Researcher: The target is the RNA polymerase subunit sigma-70 from Epulopiscium sp. Nele67-Bin004, or possibly one domain of it. The site mixes greasy side chains with charges of both signs, so how does a 64-residue minibinder cover the first while accommodating the second?

The target sequence is MTDTQILQGLKQNDLDCYRALVAKYTNYVVAVICHISDLSRQDTEELSADVFIKLWNMRDTLDIDETKLKAYIARTTRNMTINFLRKQGFETLPIEEDQIKNVTPTPEKEILNNEVRTQLVEAIKTLPSPDKEIFLRRYFYQEKIKDIASQLNLNENTIHTKLSRGKKKLELVLNERGVSL

The starting binder is MSSRRIERLLRLLGRAMQEYYRRRGLPPPPRIFFSDGGEFTPDDDEFLFAAMDAFFRYLDRRRR

Computed backbone of the complex, before any changes:
């Protein structure tokens, strides 16, 4: 079922279109929740259901292009997850499986665990668009430069230049703040 | 701090973040957060930073 058909059916109170919305987008909603939280399976399932209930309740006021439905669902999910975390973070902790913890700190672990990490992230946040996204895709999500260029409709030389200039900006900012290892 | 050292720190953070997703059975976030066709929007940055914040909360809890 197409997004156009889903949106039209929702406005007509068609429960088959609602079931199609849920079937089509449940895995996407869960993936969004899981990427921006570490909620339990039960809380994730409950929050996912709440997202679809909200979409159903708002069906008469949805004024979106059918090409934007996926993005709207993602934004709604993010906002509801953040609100859930704000309420939940003071009362309930997720159940963590027992992981083999790092018994002996490594230099890499110590570097990741100090003020340098925080200052580096804050400096990245100051980069303009699309430089900021290019940086995150390359370094944190380890995308290949070729794939970043293709997805953003830029050439690879532009990606290389923006990464090089971004690193120089970070170097300047961190040195001015006296950040060292 | 030199650009070479900054790049090493970024690569270390990225590797740890990818291991975090792997242990949770999650695909890389860009496939999930961006529309088909790869169009960039300001909200896409917000998803990427929200995901990074979740990873940092995970790391901070495990240091205790």

Modeller: Each step makes a few replacements in the binder and is compared with the incumbent, the best design so far. However believable they look, the structures and binding effects are all computed, not measured.

Researcher: Take E46→L/F56→K in helix 3. E46 forms a salt bridge with target R78, and F56 lies against target R117 and V121.

Modeller: Predicted affinity decreases, and the binder adopts a different pose. L46 meets target H35, while K56 finds no lasting partner. Giving up a charge pair and an aromatic contact together probably undermines the original placement.

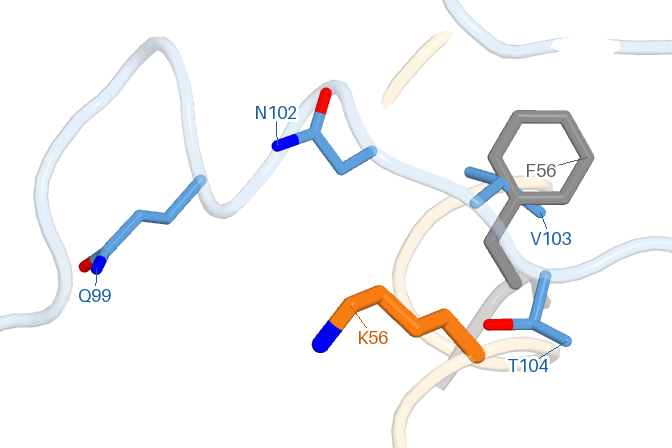
F56→K with the old binder laid onto the new pose, near target Q99, N102, V103 and T104; old side chains are gray, new ones orange and target residues blue. These views use one predicted model apiece and draw its polar contacts as dashes; the text goes by what most predictions agree on, which may be fewer bonds.

Researcher: What about E7→D/L9→R/Y20→L in helix 1? E7 touches target Y139 and pairs with K167, L9 touches target L181, and Y20 has no regular partner.

Modeller: This is a poorer predicted binder, with no reliable pose from which to read contacts. The shorter aspartate may struggle to reach target K167, but any of the three could be responsible.

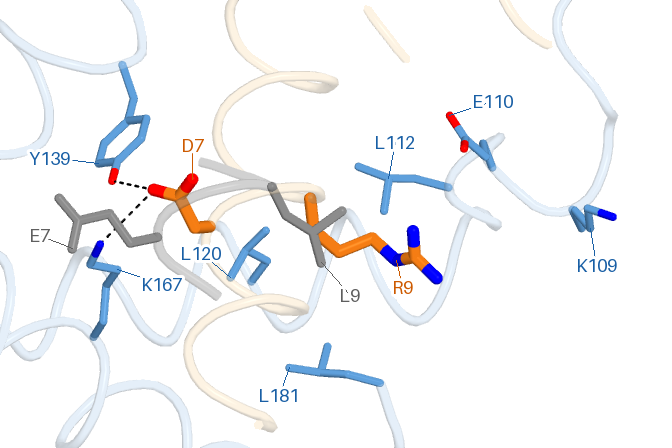
L9→R and E7→D near target L120, Y139, K167 and L181.

Researcher: And M1→F/D43→M, both in loops? M1 touches target S180 and L181, with a backbone hydrogen bond to N175. D43 only grazes target R75.

Modeller: Predicted binding is essentially unchanged, so the start remains the incumbent. F1 keeps the backbone bond and spreads over target V116, L174, V179 and L181, while M43 brushes target A74. The ring fits, but the pair brings no net benefit.

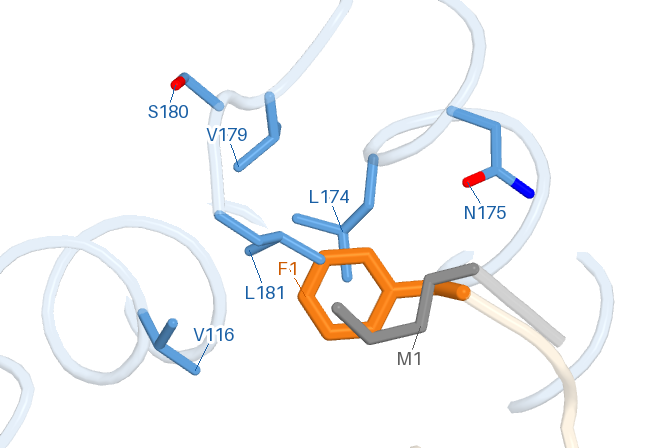
M1→F beside target V116, L174, N175, V179 and L181.

Researcher: Consider L10→R/D45→S/F49→I. L10, in helix 1, sits among target L120, F135, Y139 and F140. In helix 3, D45 pairs with target K132, and F49 rests on target K125, K132 and L136.

Modeller: Predicted affinity decreases sharply, and the complex has no dependable arrangement. Burying arginine in a hydrophobic pocket is a likely cost, though a salt bridge and a ring are removed too.

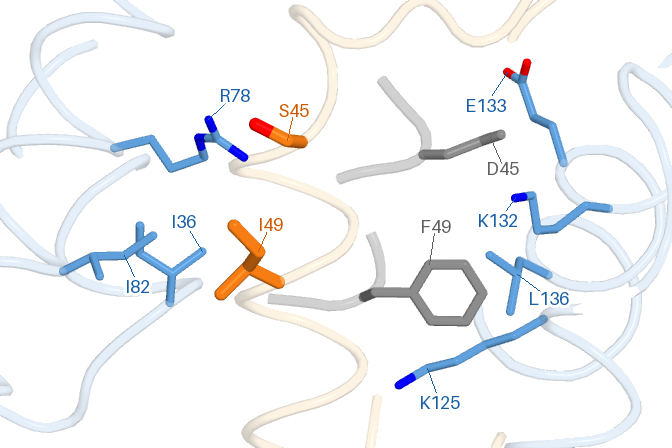
F49→I and D45→S laid onto the earlier pose, near target K125, K132 and L136.

Researcher: How does F49→E/M52→T/Y58→F fare, all in helix 3? F49 has those same partners, M52 touches target F140, and Y58 makes no lasting contact.

Modeller: Predicted binding is reduced, again without a trustworthy pose. Glutamate might seem suited to the target's lysines, but their hydrocarbon stems and L136 may prefer a ring. Threonine also offers less nonpolar surface than methionine.

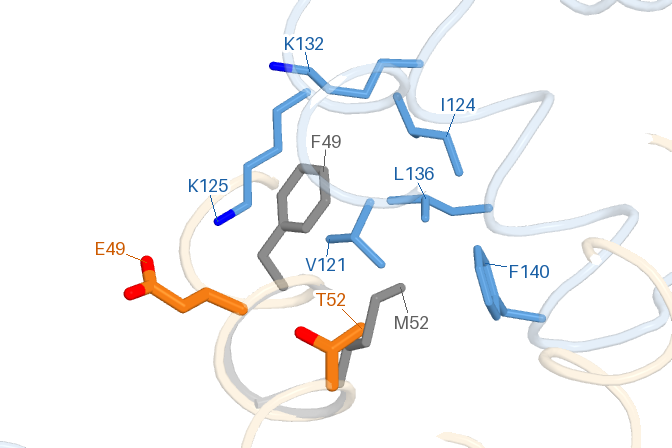
F49→E and M52→T laid onto the earlier pose, near target K125, K132, L136 and F140.

Researcher: What of L13→M/F34→L? L13, in helix 1, touches target F140, and the loop residue F34 skims target E133 and R137.

Modeller: It is a better predicted binder and becomes the incumbent. M13 keeps target F140 and also reaches R117, L34 settles against target Y141, and binder E7 gains a hydrogen bond to target Y139. Flexible nonpolar side chains may fit these surfaces more closely, although the credit cannot be divided.

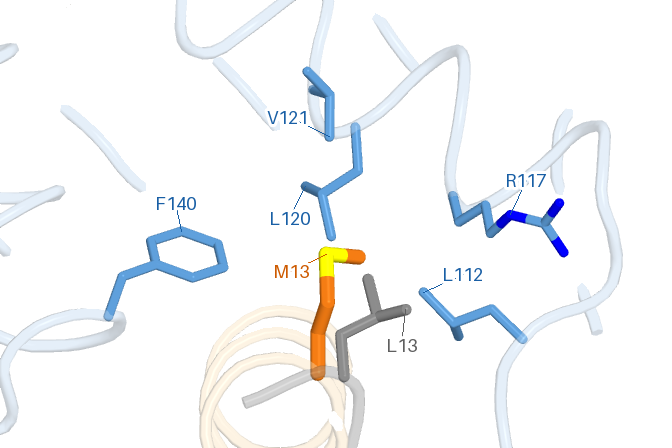
L13→M near target R117, L120 and F140.

Researcher: Then L10→T/Y21→Q/F56→D. L10 contacts target L120, F135 and Y139. Y21, in helix 1, and F56 lie against target H35 and R117 respectively, each with a hydrogen bond involving backbone, and F56 also touches target V121.

Modeller: Predicted binding is greatly reduced, and the pose shifts. T10 reaches the target's aromatic residues but not L120, Q21 hardly meets target H35, and D56 pairs with target R117. That new salt bridge apparently cannot repay so much lost packing.

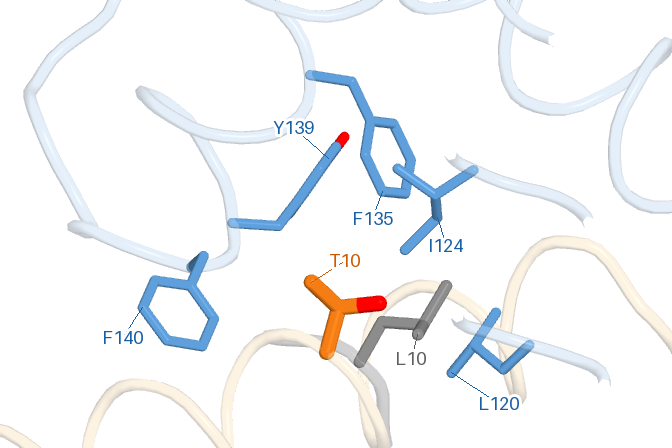
L10→T with the old binder laid onto the new pose, near target L120, F135, Y139 and F140.

Researcher: What happens with A16→V/R23→T/L48→W? In helix 1, A16 grazes target I111 and R23 grazes target T104. L48, in helix 3, contacts target L136 and F140.

Modeller: Predicted affinity decreases. W48 adds target V121, V16 meets target T104, and T23 has no partner. The pose moves, however, and binder D43 loses a salt bridge to target R75. The extra bulk may displace the binder.

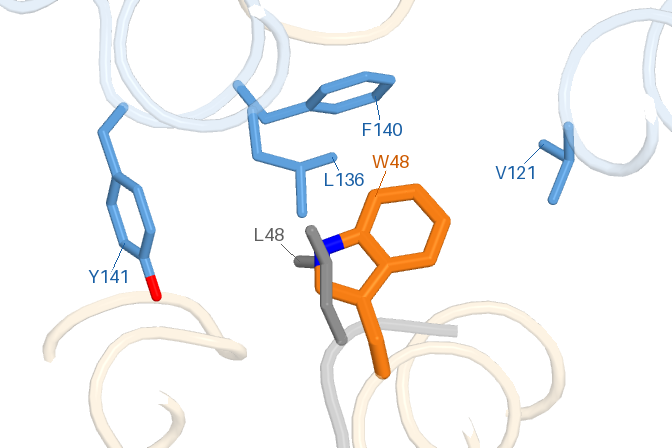
L48→W among target V121, L136, F140 and Y141.

Researcher: And L9→A/R15→L/D36→E? All make only slight contact: L9 with target V116 and L120, R15 with target Q142, and D36, in a loop, with target K70.

Modeller: There is no real change in predicted binding, and the incumbent stays. The new side chains are just as peripheral, which suggests that these positions contribute little here.

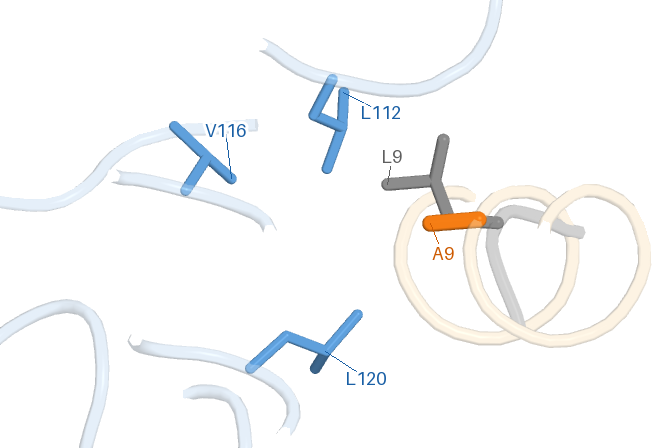
L9→A near target L112, V116 and L120.

Researcher: Take Y21→H/D45→N/F55→P. Y21 rests on target H35 and bonds to its backbone, D45 pairs with target K132, and F55, in helix 3, has no regular partner.

Modeller: The result is a poorer predicted binder with a shifted pose. H21 loses its hold, N45 keeps only a hydrogen bond to target K132, and P55 stays out of contact. Besides those losses, proline may distort the helix.

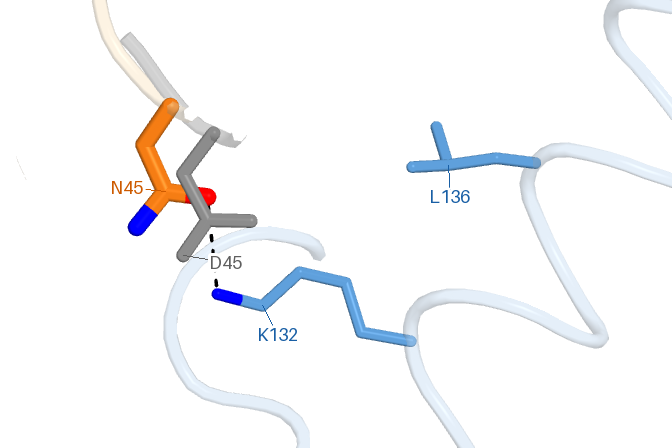
D45→N beside target K132 and L136.

Researcher: What about P30→R/R31→E/S35→A? P30 and R31, in helix 2, both touch target Y141, P30 also through a backbone hydrogen bond. S35, in a loop, has no lasting contact.

Modeller: Predicted affinity increases, and all three are carried forward. R30 lies against target Y141 and pairs with E143, despite the like charge of target R137 nearby. E31 has no partner, and A35 brushes target K70. The new charge pair may help, but nothing isolates it.

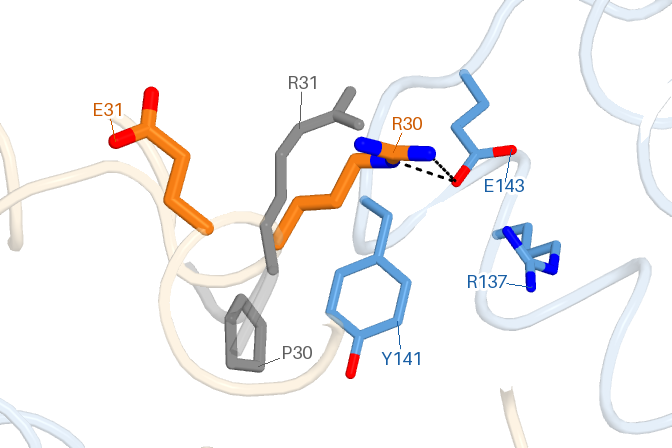
P30→R and R31→E with the old binder laid onto the new pose, near target R137, Y141 and E143.

Researcher: Consider L9→K/L10→K/G14→A in helix 1. L9 now touches target E110, I111 and L120. L10 sits among target L120, F135, Y139 and F140, and G14 skims target Y139, F140 and Q142.

Modeller: Predicted binding is severely reduced, and no credible pose emerges. As with arginine earlier, a charge at position 10 probably conflicts with the nonpolar pocket, though the other replacements may contribute.

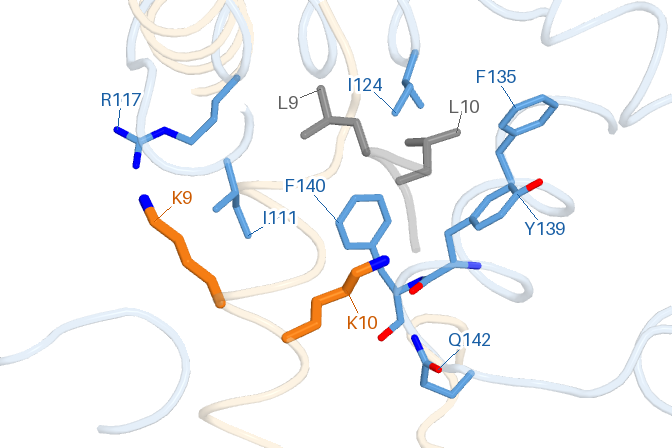
L9→K and L10→K laid onto the earlier pose, near target I111, F135, Y139 and F140.

Researcher: How about R23→Q/M52→I/R63→A? R23 has no regular partner, M52 contacts target V121 and F140, and R63, in helix 3, grazes target L112.

Modeller: Predicted binding is improved, making this the incumbent. I52 keeps the same partners, while Q23 and A63 have none. Elsewhere, binder M13 contacts target R117 and L120, and the backbone of binder G38 bonds to target Q151. Isoleucine may seat helix 3 more snugly, but the replaced residues' contacts do not explain the gain.

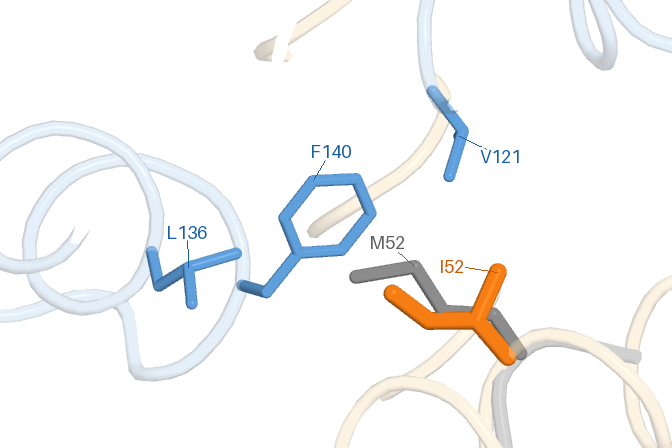
M52→I beside target V121, L136 and F140.

Researcher: Then L9→I/R11→S/P42→K. L9 touches target E110, its helix neighbour R11 lies along target Y139, and the loop residue P42 has no lasting contact.

Modeller: Predicted affinity decreases. I9 meets target V116 and L120, S11 scarcely reaches target Y139 or Q142, and K42 finds nothing. Binder M13 also loses target L120. Serine is probably too short to cover the tyrosine as arginine does.

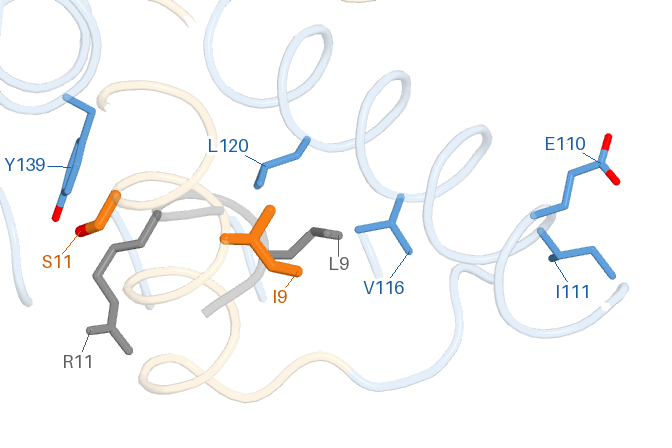
L9→I and R11→S near target E110, V116, L120 and Y139.

Researcher: What of P29→V/F56→Y/Y58→G? P29, in helix 2, touches target H35. F56 contacts target R117 and V121, with a backbone hydrogen bond to R117, and Y58 has no regular partner.

Modeller: This is a much poorer predicted binder. V29 meets target Y141 instead, Y56 keeps only its packing against target R117, and G58 makes no contact. Binder R24 and P27 lose contacts at target C34 and H35. The hydroxyl may suit the nonpolar spot badly, and glycine may loosen helix 3.

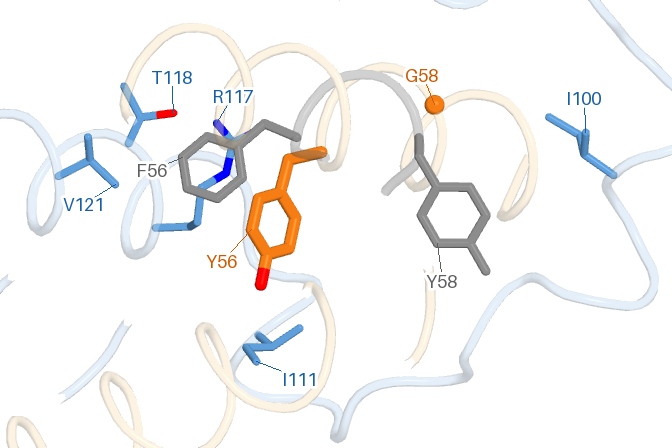
F56→Y and Y58→G near target I111, R117 and V121.

Researcher: And M1→F/P27→K/A50→F? M1 touches target L174 and L181 and bonds to N175. P27, in a loop, rests on target H35 with a backbone hydrogen bond. A50, in helix 3, touches target I36.

Modeller: Predicted binding is reduced. F1 again adds target V116 and V179, K27 keeps only the backbone bond, and F50 adds target I82, while binder I52 loses target V121. Since F1 appeared in a neutral step, the lost proline or the bulk at 50 seems the likelier cause.

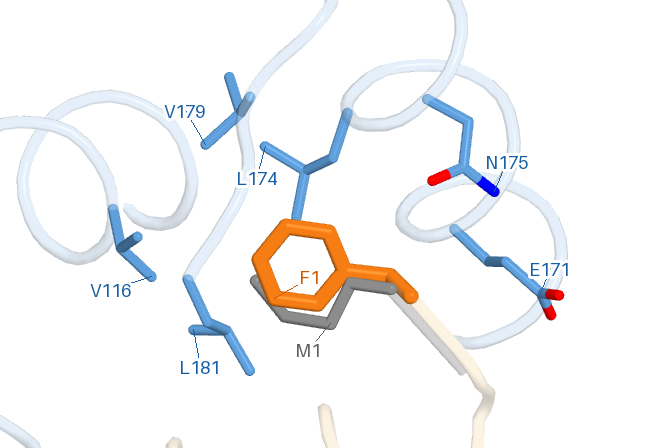
M1→F near target V116, L174, N175, V179 and L181.

Researcher: What happens with S3→A/R5→E in helix 1? S3 makes a hydrogen bond to target E171, and R5 touches target L181.

Modeller: Predicted affinity holds about level, so neither is kept. A3 touches target K167, and E5 still meets target L181. Apparently neither the serine's bond nor the positive charge is essential.

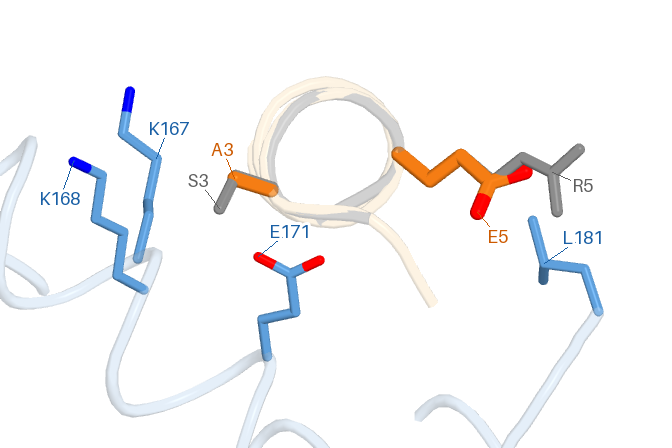
S3→A and R5→E near target K167, E171 and L181.

Researcher: Which design is best overall, and what does this target want?

Modeller: The best carries L13→M/R23→Q/P30→R/R31→E/F34→L/S35→A/M52→I/R63→A. It is a far better predicted binder than the start, with a confidently modelled interface.

Its sequence is MSSRRIERLLRLMGRAMQEYYRQRGLPPPREIFLADGGEFTPDDDEFLFAAIDAFFRYLDRRAR

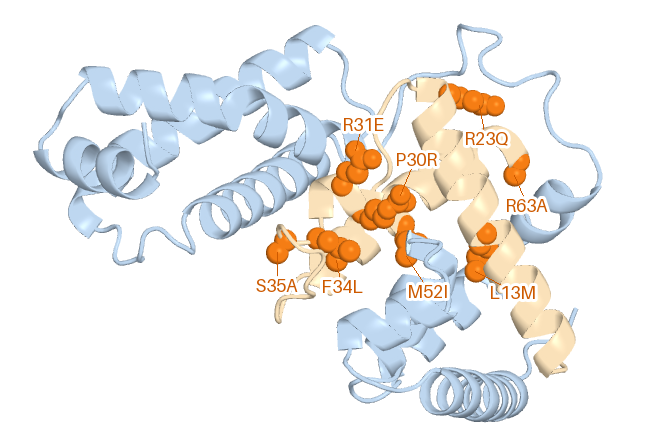
The final complex, with the target pale blue, the binder pale orange and side chains that differ from the start as orange spheres.

Modeller: Replacements came in groups, so individual assignments are inferences. The predictions favor a hydrophobic centre: binder L10 against target L120, F135 and Y139, with M13, L48 and I52 around target F140. They favor phenylalanine at binder 49 and 56, covering target L136, V121 and the stems of K125, K132 and R117.

At the edges, they favor binder Y21, P27 and P29 around target H35, and L34 and R30 against target Y141, though R30's bridge to target E143 is absent from the final model. Long R11 suits target Y139, while acidic binder residues 7, 45 and 46 complement target K167, K132 and R78.

Binder positions 3, 5 and 15 look tolerant. The predictions argue against polar or charged side chains at 10 and 56, extra bulk at 48 or 50, and proline or glycine within helix 3.